Student: The target is a thermonuclease family protein from Enterobacteriaceae: MLTAAATEIRIRLAGIDEPENGQPFGPRARQFLASRVAGRMVDILGDTRDRYGRVLGTLWADGRDINAELVCGGMAWAFRVRSEAQNPAYLQCENAAREQKKGLWRKPLRPDV

The starting nanobody is: QVQLVESGGGLVQAGGSLRLSCAASGYTDLIVIIGWFRQAPGKEREGVAAMIYDSGRTLYADSVKGRFTISRDKGKNTVYLQMDSLKPEDTATYYCAALAMPRVTEVSLHWGQGTQVTVSS

The predicted pose of the binder on its target:
């Protein structure tokens, strides 16, 4: 739990990424997050800060990894370094979301392919 | 930036009522969930009540269900905590808190400065 001395704490969600044009999915991601945390207290795990002062963290609610759920729900991508996904479980979530055409993957596939 | 300002705390006798207000300002469209936490001396901060900002859906800690009601002023960015049937164990500093999501990869946690509620027996 963060202390009462800080009035704003910024958290970079570990292990996930977004498209360069992620702004169109902002409202959808907020609605998705709301649905996943309803009825539960949210914990932030992580104490490392990035160069911009953000806590690098994972959101947890009721034993569920909410960062993973954002990827599984198609709201975010699995984070990659040099084209290699850094969290295999998140990559599995991304692949499932793509196959189920969720969120970011709802873009119509060309019918002739 | 989101800013939260609480008001409405005070001293009240057991069985009494109090209404806390939390005025939110700044980039309030980014708020996902807003609510109330409390902390008594020597205890950990605990969640009391929360509201999903867009839908208005509410949730409560078991210790306050049926006694406390969280609500929002329609058309304003003000959230209220109506506290009825107050007990001495409700004595604490009450904090308004909001979880905002400015980007898919970033959330932010915002706290007010707190307002004291003291319930005398």
């Amino acid at each position: 739990m963060l202390t009462a001395a800080a009035t704003e704490i910024r958290i970079r969600l570990a292990g996930i990424d977004e498209p360069e044009n992620g702004q169109p999915f902002g409202p959808r991601a907020r609605q998705f997050l709301a649905s996943r945390v309803a009825g539960r207290m949210v914990d932030i795990l992580g104490d490392t800060r990035d160069r911009y002062g953000r806590v690098l963290g994972t959101l947890w609610a009721d034993g569920r990894d909410i960062n993973a759920e954002l990827v599984c729900g198609g709201m975010a991508w699995a984070f990659r370094v040099r084209s290699e996904a850094q969290n295999p479980a998140y990559l599995q979530c991304e692949n499932a979301a793509r196959e189920q055409k969720k969120g970011l993957w709802r873009k119509p596939l060309r019918p002739d392919v | 930036q989101v800013q939260l300002v609480e008001s409405g705390g005070g001293l009240v006798q057991a069985g009494g009522s109090l209404r806390l207000s939390c005025a939110a300002s700044g980039y309030t469209d980014l708020i996902v969930i807003i609510g109330w936490f409390r902390q008594a001396p020597g205890k950990e901060r605990e969640g009391v009540a929360a509201m999903i900002y867009d839908s208005g859906r509410t949730l409560y800690a078991d210790s306050v269900k049926g006694r406390f009601t969280i609500s929002r002023d329609k058309g304003k960015n003000t959230v209220y905590l109506q506290m009825d049937s107050l007990k001495p164990e409700d004595t604490a500093t009450y904090y308004c808190a909001a979880l905002a999501m400015p980007r898919v990869t970033e959330v932010s946690l915002h706290w007010g400065q707190g307002t004291q509620v003291t319930v005398s027996s």

Tutor: The structures and binding effects are all predictions rather than measurements, so they may be mistaken.

Student: Numbering each chain sequentially, the first trial swaps the binder's leucine 30 to isoleucine and arginine 103 to proline. What happens?

Tutor: Leu30, in CDR1, grazes target Arg30, while Arg103, in CDR3, forms a salt bridge with target Glu18. The predicted effect is negative. Ile30 behaves much like leucine, but proline loses the bridge, and binder Thr105 loses its hydrogen bond to Glu18. Those polar losses are the likely cost.

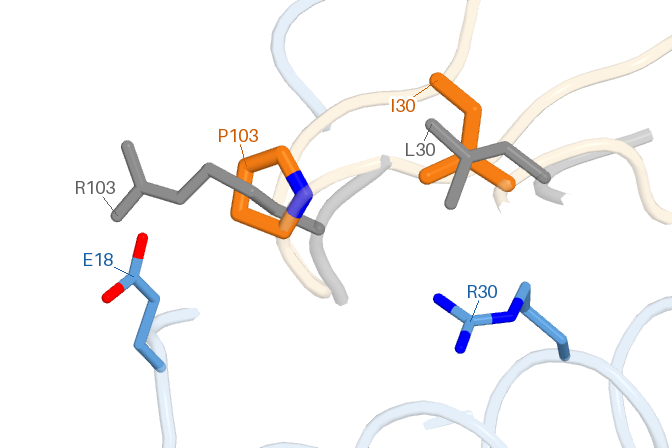
Arginine 103 to proline and leucine 30 to isoleucine, with old side chains gray, new ones orange, and target Glu18 and Arg30 blue. In every panel, a dashed line is a polar contact in that particular model; a bond that most other predictions lack is treated as absent in the text.

Student: What about isoleucine 52 to tryptophan, arginine 103 to histidine and threonine 105 to glutamate?

Tutor: Ile52, in CDR2, rests on target Ala34 and Ala38, and both Arg103 and Thr105 bond to target Glu18. The predicted effect is neutral. The salt bridge goes and Glu105 sits beside target acids, but Trp52 covers more surface and hydrogen-bonds to the backbone of target Val37, perhaps compensating.

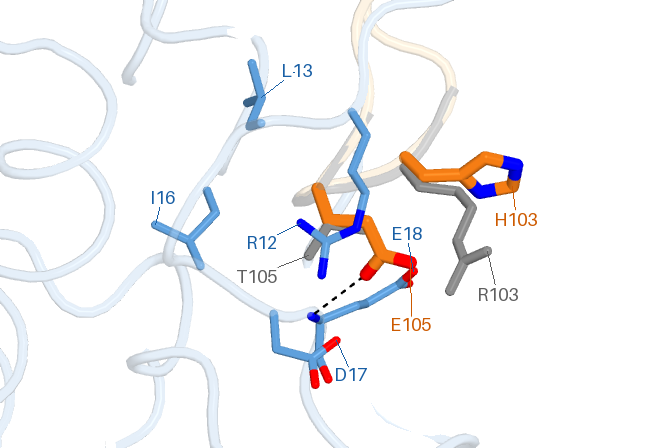
Threonine 105 to glutamate and arginine 103 to histidine, near target Arg12, Asp17 and Glu18.

Student: And methionine 101 to leucine with serine 108 to methionine?

Tutor: Met101 nestles among the target's helical residues Ala29, Arg30, Leu33 and Leu70, and Ser108 meets target Arg10. Here the predicted effect is strongly negative. Met108 adds target Glu8, but Leu101 falls short of Leu70. Methionine's reach may matter, though neither swap is tested alone.

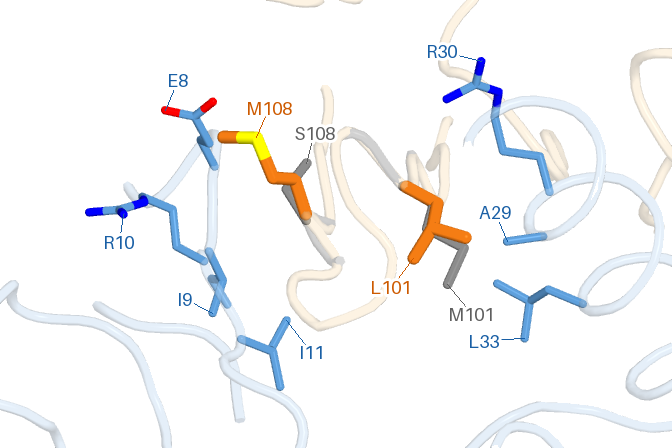
Methionine 101 to leucine and serine 108 to methionine, with target Glu8, Arg10, Arg30 and Leu33.

Student: Next come valine 104 to tryptophan, glutamate 106 to tyrosine and serine 108 to glutamate.

Tutor: On the target, Val104 touches Glu18 and Ala76, Glu106 pairs with Arg54, and Ser108 meets Arg10. The prediction is a large negative effect. Trp104 spreads toward target Phe25 and Met75, but the Arg54 bridge disappears, Glu108 approaches the like-charged target Glu8, and binder Met101 leaves target Leu70. Repulsion and disturbed packing could both contribute.

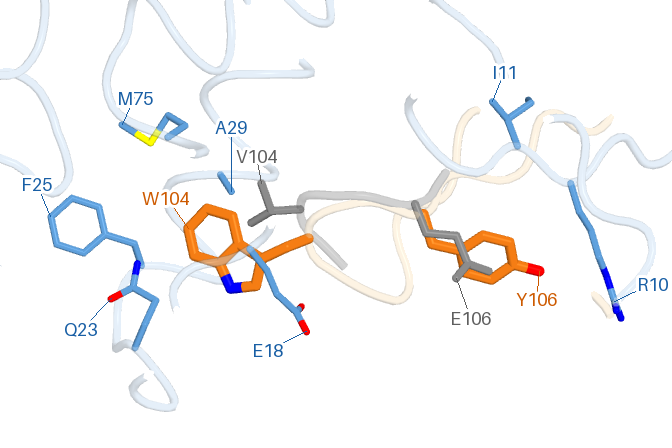
Valine 104 to tryptophan and glutamate 106 to tyrosine, with target Arg10, Glu18, Phe25 and Met75.

Student: How do isoleucine 33 to leucine and histidine 110 to asparagine fare?

Tutor: Ile33, in CDR1, has no consistent partner, and His110 lies against target Glu8. The predicted effect is positive, so both swaps enter the parent sequence, the best design so far. Binder Leu33 reaches target Val37, while Asn110 only brushes the surface and binder Ser108 picks up Glu8. Leucine's different branching plausibly suits that nonpolar helix position.

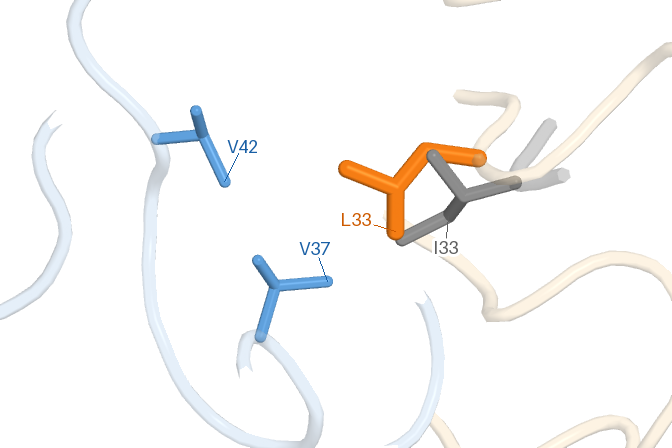
Isoleucine 33 to leucine, beside target Val37 and Val42.

Student: From that parent sequence, what about leucine 30 to methionine, valine 32 to arginine and valine 107 to leucine?

Tutor: Leu30 skims target Arg30, and Val32 sits on target Arg30, Leu33 and Ala34. Val107 fits against target Ile11, Leu13 and Leu59. This trial's predicted effect is negative. The binder shifts, Met30 has no stable contact, Arg32 faces the positive Arg30, and Leu107 trades target Leu59 for Leu33. Repulsion or added bulk may explain the movement.

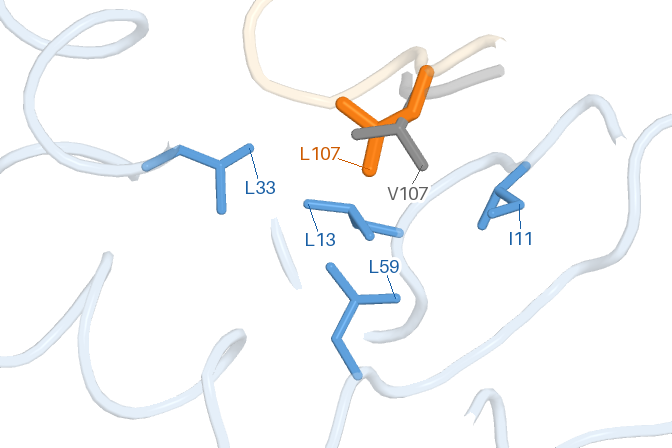
Valine 107 to leucine, among target Ile11, Leu13, Leu33 and Leu59.

Student: Then isoleucine 52 to phenylalanine, leucine 59 to glutamate and threonine 105 to asparagine?

Tutor: Ile52 now touches target Val37, binder Leu59 covers the target loop at Gly39 and Arg40, and Thr105 hydrogen-bonds to target Glu18. The effect is predicted to be negative. Phe52 moves to target Ala34 and Ala38, Glu59 keeps only Gly39, and Asn105 loses target Arg12 and Glu18. Thinner contact at these last two sites is a possible cause.

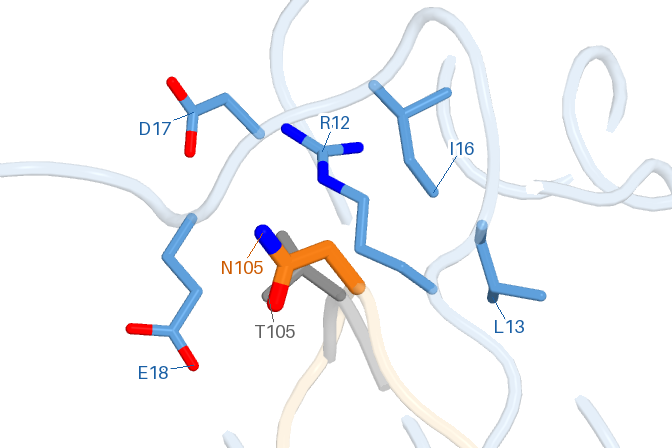
Threonine 105 to asparagine, with target Arg12, Leu13 and Glu18.

Student: What follows from leucine 59 to glycine and proline 102 to alanine?

Tutor: Binder Leu59 covers that same loop, and Pro102 hardly reaches target Arg30. The predicted effect is about neutral. Gly59 gives up most loop contact, and Ala102 stays peripheral, suggesting that neither old side chain is essential.

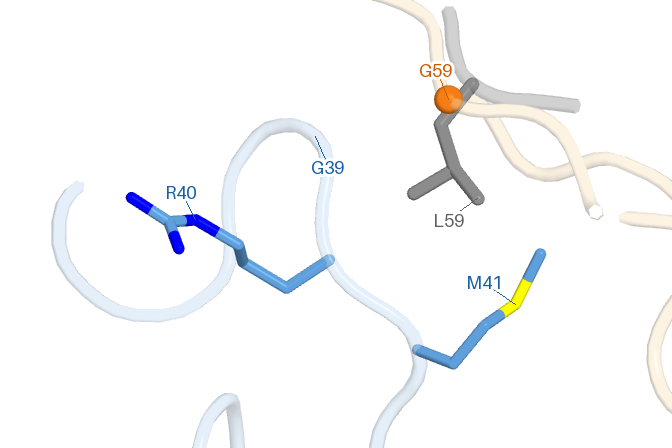
Leucine 59 to glycine, beside target Gly39, Arg40 and Met41.

Student: And valine 104 to arginine with asparagine 110 to glycine?

Tutor: Val104 touches target Glu18, Ala29 and Ala76, while Asn110 grazes target Thr7 and Glu8. Essentially no change is predicted. Arg104 reaches target Phe25 and bonds to the backbone of target Met75, but binder Met101 loses its backbone hydrogen bond to target Arg30. Gains and losses may cancel.

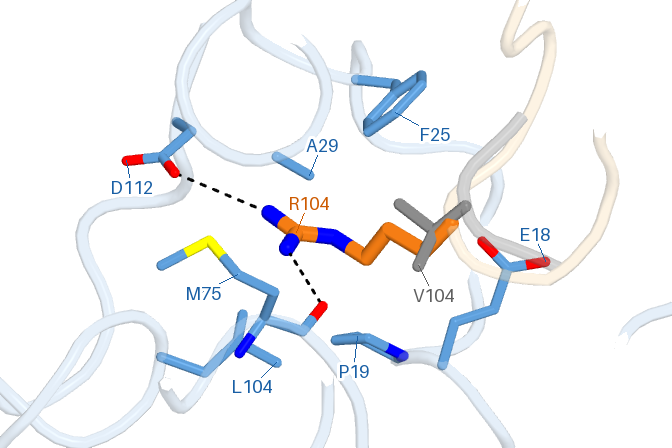
Valine 104 to arginine, with target Glu18, Phe25 and Met75.

Student: How about methionine 101 to arginine and valine 104 to isoleucine?

Tutor: Met101 lies against target Leu33 and Leu70, with Val104 nearby on target Ala29 and Ala76. A strongly negative effect is predicted. Arg101 keeps both leucines and adds hydrogen bonds to the target backbone, and Ile104 gains target Phe25 and Trp77. Contacts alone don't explain this, but burying a charge among leucines may be costly.

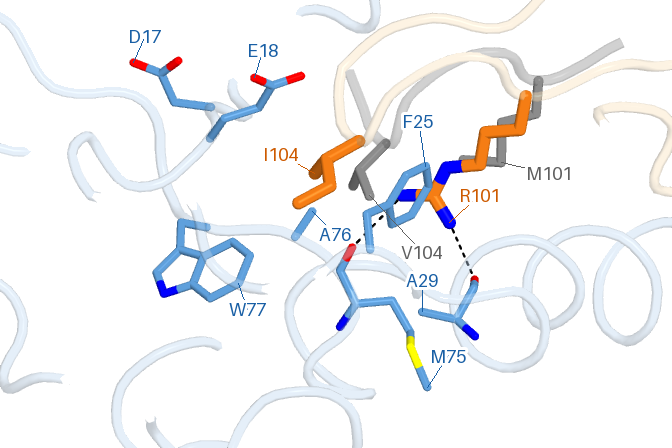
Valine 104 to isoleucine and methionine 101 to arginine, near target Phe25, Ala29, Met75 and Trp77.

Student: Next are valine 32 to isoleucine, methionine 101 to glutamine and proline 102 to leucine.

Tutor: Val32 and Met101 share the target helix around Arg30 and Leu33, which Pro102 just brushes. The predicted effect comes out negative. Leu102 finds target Arg10, but Ile32 loses target Ala34, and Gln101 loses target Ala29 and Leu70. A polar amide probably replaces methionine poorly here.

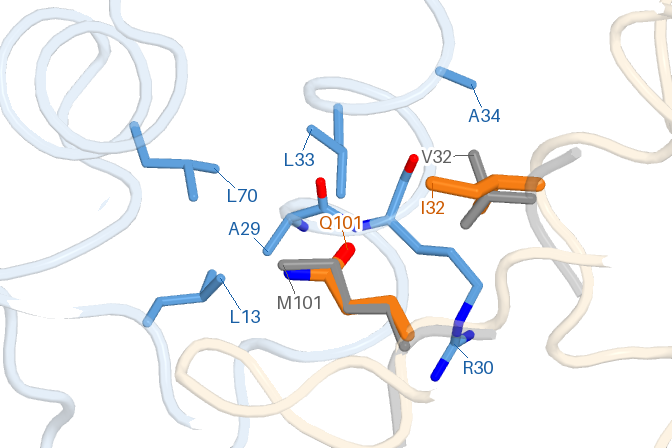
Methionine 101 to glutamine and valine 32 to isoleucine, with target Arg30, Leu33, Ala34 and Leu70.

Student: What of aspartate 29 to glutamate, isoleucine 52 to lysine and threonine 105 to aspartate?

Tutor: Asp29 skims target Arg30, Ile52 touches target Val37, and Thr105 bonds to target Glu18. Together the swaps have a negative predicted effect. Glu29 stays marginal, and Lys52 bonds to the backbone of target Ala34. Asp105 gains a salt bridge with target Arg12, but its closeness to target Asp17 and Glu18 may offset that. Since glutamate here appears in a neutral trial, charge alone is an uncertain explanation.

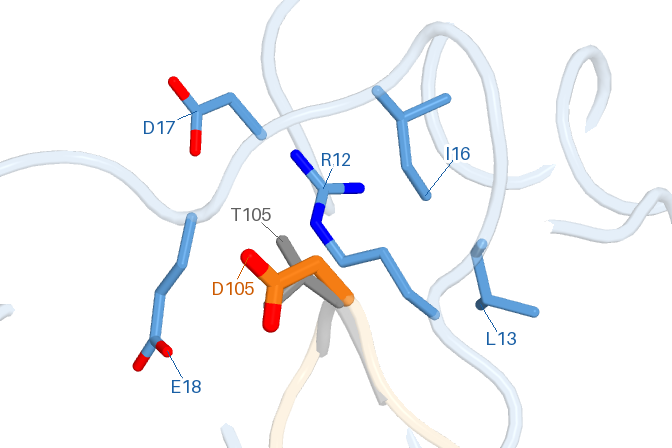
Threonine 105 to aspartate, among target Arg12, Asp17 and Glu18.

Student: And valine 32 to methionine with methionine 101 to isoleucine?

Tutor: Val32 spans target Arg30, Leu33 and Ala34, and Met101 extends to target Leu70. The predicted effect is negative, and large. Met32 moves to target Arg30 and Gln31, while Ile101 misses target Ala29 and Leu70. Both remain hydrophobic, so shape seems to matter on this helix.

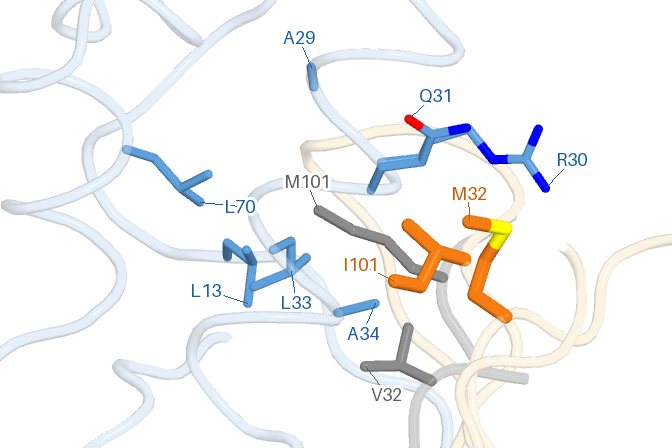
Methionine 101 to isoleucine and valine 32 to methionine, with target Arg30, Gln31, Leu33 and Leu70.

Student: What happens with leucine 59 to tyrosine, proline 102 to serine and glutamate 106 to arginine?

Tutor: Binder Leu59 covers target Gly39 and Arg40, Pro102 grazes target Arg30, and Glu106 forms salt bridges with target Arg10 and Arg54. The predicted effect is neutral. Tyr59 rests on target Ala38 and Gly39, Ser102 adds little, and Arg106 sits near target arginines without either bridge. The contacts don't explain why this charge reversal is tolerated.

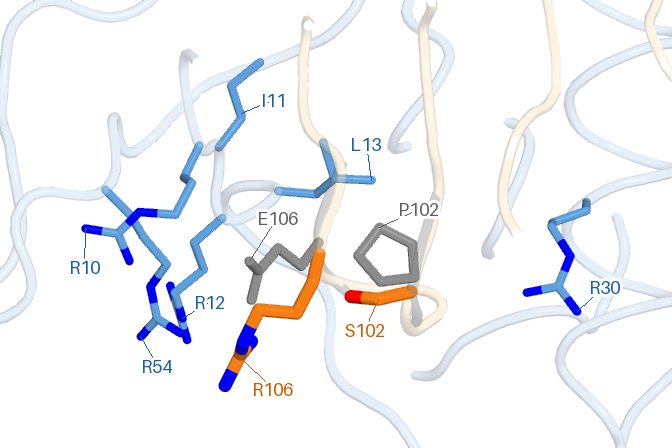
Glutamate 106 to arginine and proline 102 to serine, near target Arg10, Arg12, Arg30 and Arg54.

Student: How about arginine 103 to lysine and serine 108 to valine?

Tutor: Arg103 pairs with target Glu18, and Ser108 touches target Glu8. The prediction is a negative effect. Val108 adds target Arg10, but Lys103 fails to keep the bridge, and binder Thr105 loses its bond to Glu18. Positive charge alone apparently cannot reproduce arginine's geometry.

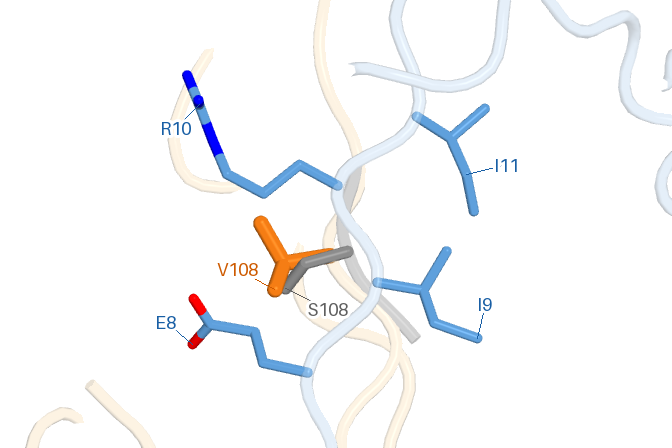
Serine 108 to valine, beside target Glu8 and Arg10.

Student: Then arginine 57 to serine and proline 102 to leucine?

Tutor: Arg57, in CDR2, makes no lasting contact, and Pro102 only skims target Arg30. The effect is predicted to be positive, and both swaps join the parent sequence. Ser57 has no partner yet, while Leu102 reaches target Arg10. That contact may help, as may shedding positive charge near an arginine-rich target. Leu102 also appears in an earlier negative trial, so the credit is unsettled.

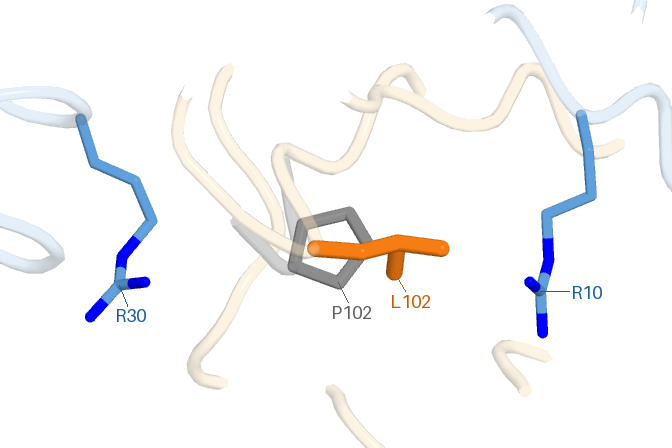
Proline 102 to leucine, with target Arg10 and Arg30.

Student: What about leucine 30 to glycine and isoleucine 52 to phenylalanine?

Tutor: Leu30 now leans on target Arg30, and Ile52 on target Ala34, Val37 and Ala38. The predicted effect is strongly negative. Phe52 keeps those partners, but Gly30 nearly loses Arg30, binder Leu33 leaves Val37, and binder Thr105 loses its bond to target Glu18. Glycine may loosen CDR1, or phenylalanine may displace its neighbors, although tryptophan at 52 is tolerated earlier.

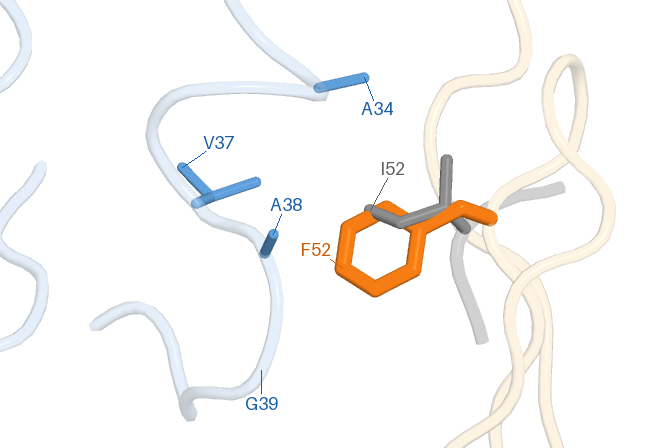
Isoleucine 52 to phenylalanine, against target Ala34, Val37 and Ala38.

Student: And tyrosine 27 to phenylalanine, isoleucine 52 to threonine and leucine 59 to phenylalanine?

Tutor: Tyr27 has no regular partner, Ile52 holds the same patch, and binder Leu59 lies across target Gly39, Arg40 and Met41. A positive effect is predicted, and all three swaps are kept. Phe27 still lacks a partner, Thr52 retains only target Ala38, which binder Ser57 now touches too, and Phe59 covers the loop. A smaller residue beside a flat ring may seat CDR2 better, though no swap is isolated.

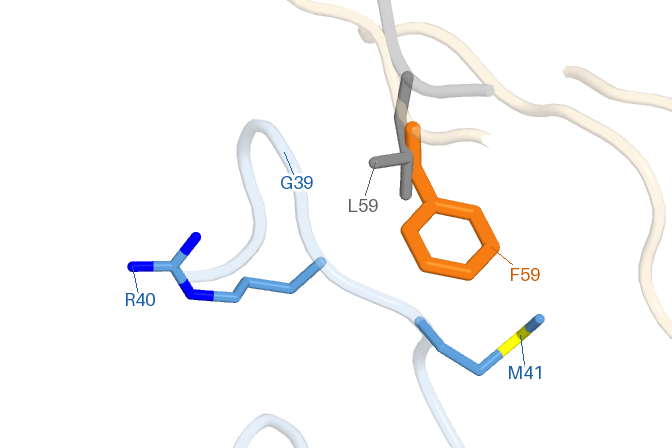
Leucine 59 to phenylalanine, over target Gly39, Arg40 and Met41.

Student: Which design is best overall?

Tutor: That one, with a confidently modelled interface and a strongly positive predicted effect relative to the start. It carries Phe27, Leu33, Thr52, Ser57, Phe59, Leu102 and Asn110: QVQLVESGGGLVQAGGSLRLSCAASGFTDLIVLIGWFRQAPGKEREGVAAMTYDSGSTFYADSVKGRFTISRDKGKNTVYLQMDSLKPEDTATYYCAALAMLRVTEVSLNWGQGTQVTVSS

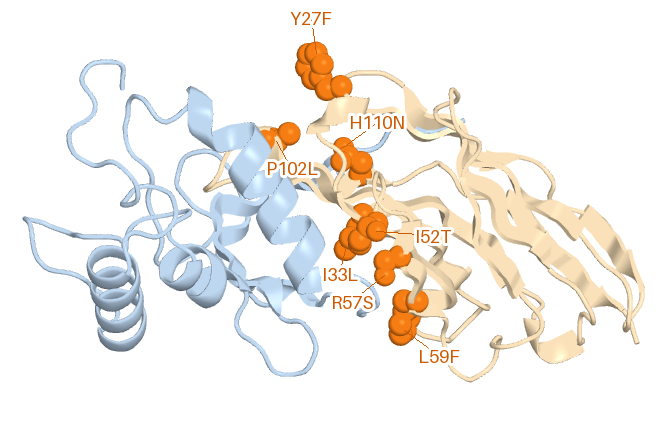
The whole final complex, with the target pale blue, the binder pale orange, and side chains that differ from the start as orange spheres.

Student: So what does this target want from a binder?

Tutor: The predictions favor a chain running along the target's strand, with binder Thr105, Val107, Leu109 and Trp111 making backbone hydrogen bonds to target Leu13, Ile11, Ile9 and Thr7. Against the target helices, they favor nonpolar binder residues of the right shape: compact Val32, Leu33, and long, unbranched Met101. Binder Arg103 and Thr105 supply a salt bridge and a hydrogen bond to target Glu18, while small Thr52 and Ser57 and aromatic Phe59 cover the target loop from Ala38 to Met41.

Every trial replacing binder Leu30, Val32, Met101 or Ser108 has a negative predicted effect, though always with other swaps present, whereas positions 59, 102 and 110 look more forgiving. The predictions argue against burying charge at 101, placing like charges together at 32 or 108, and giving up the hold on target Glu18 without gains elsewhere. They favor a close fit over simply touching more of the target.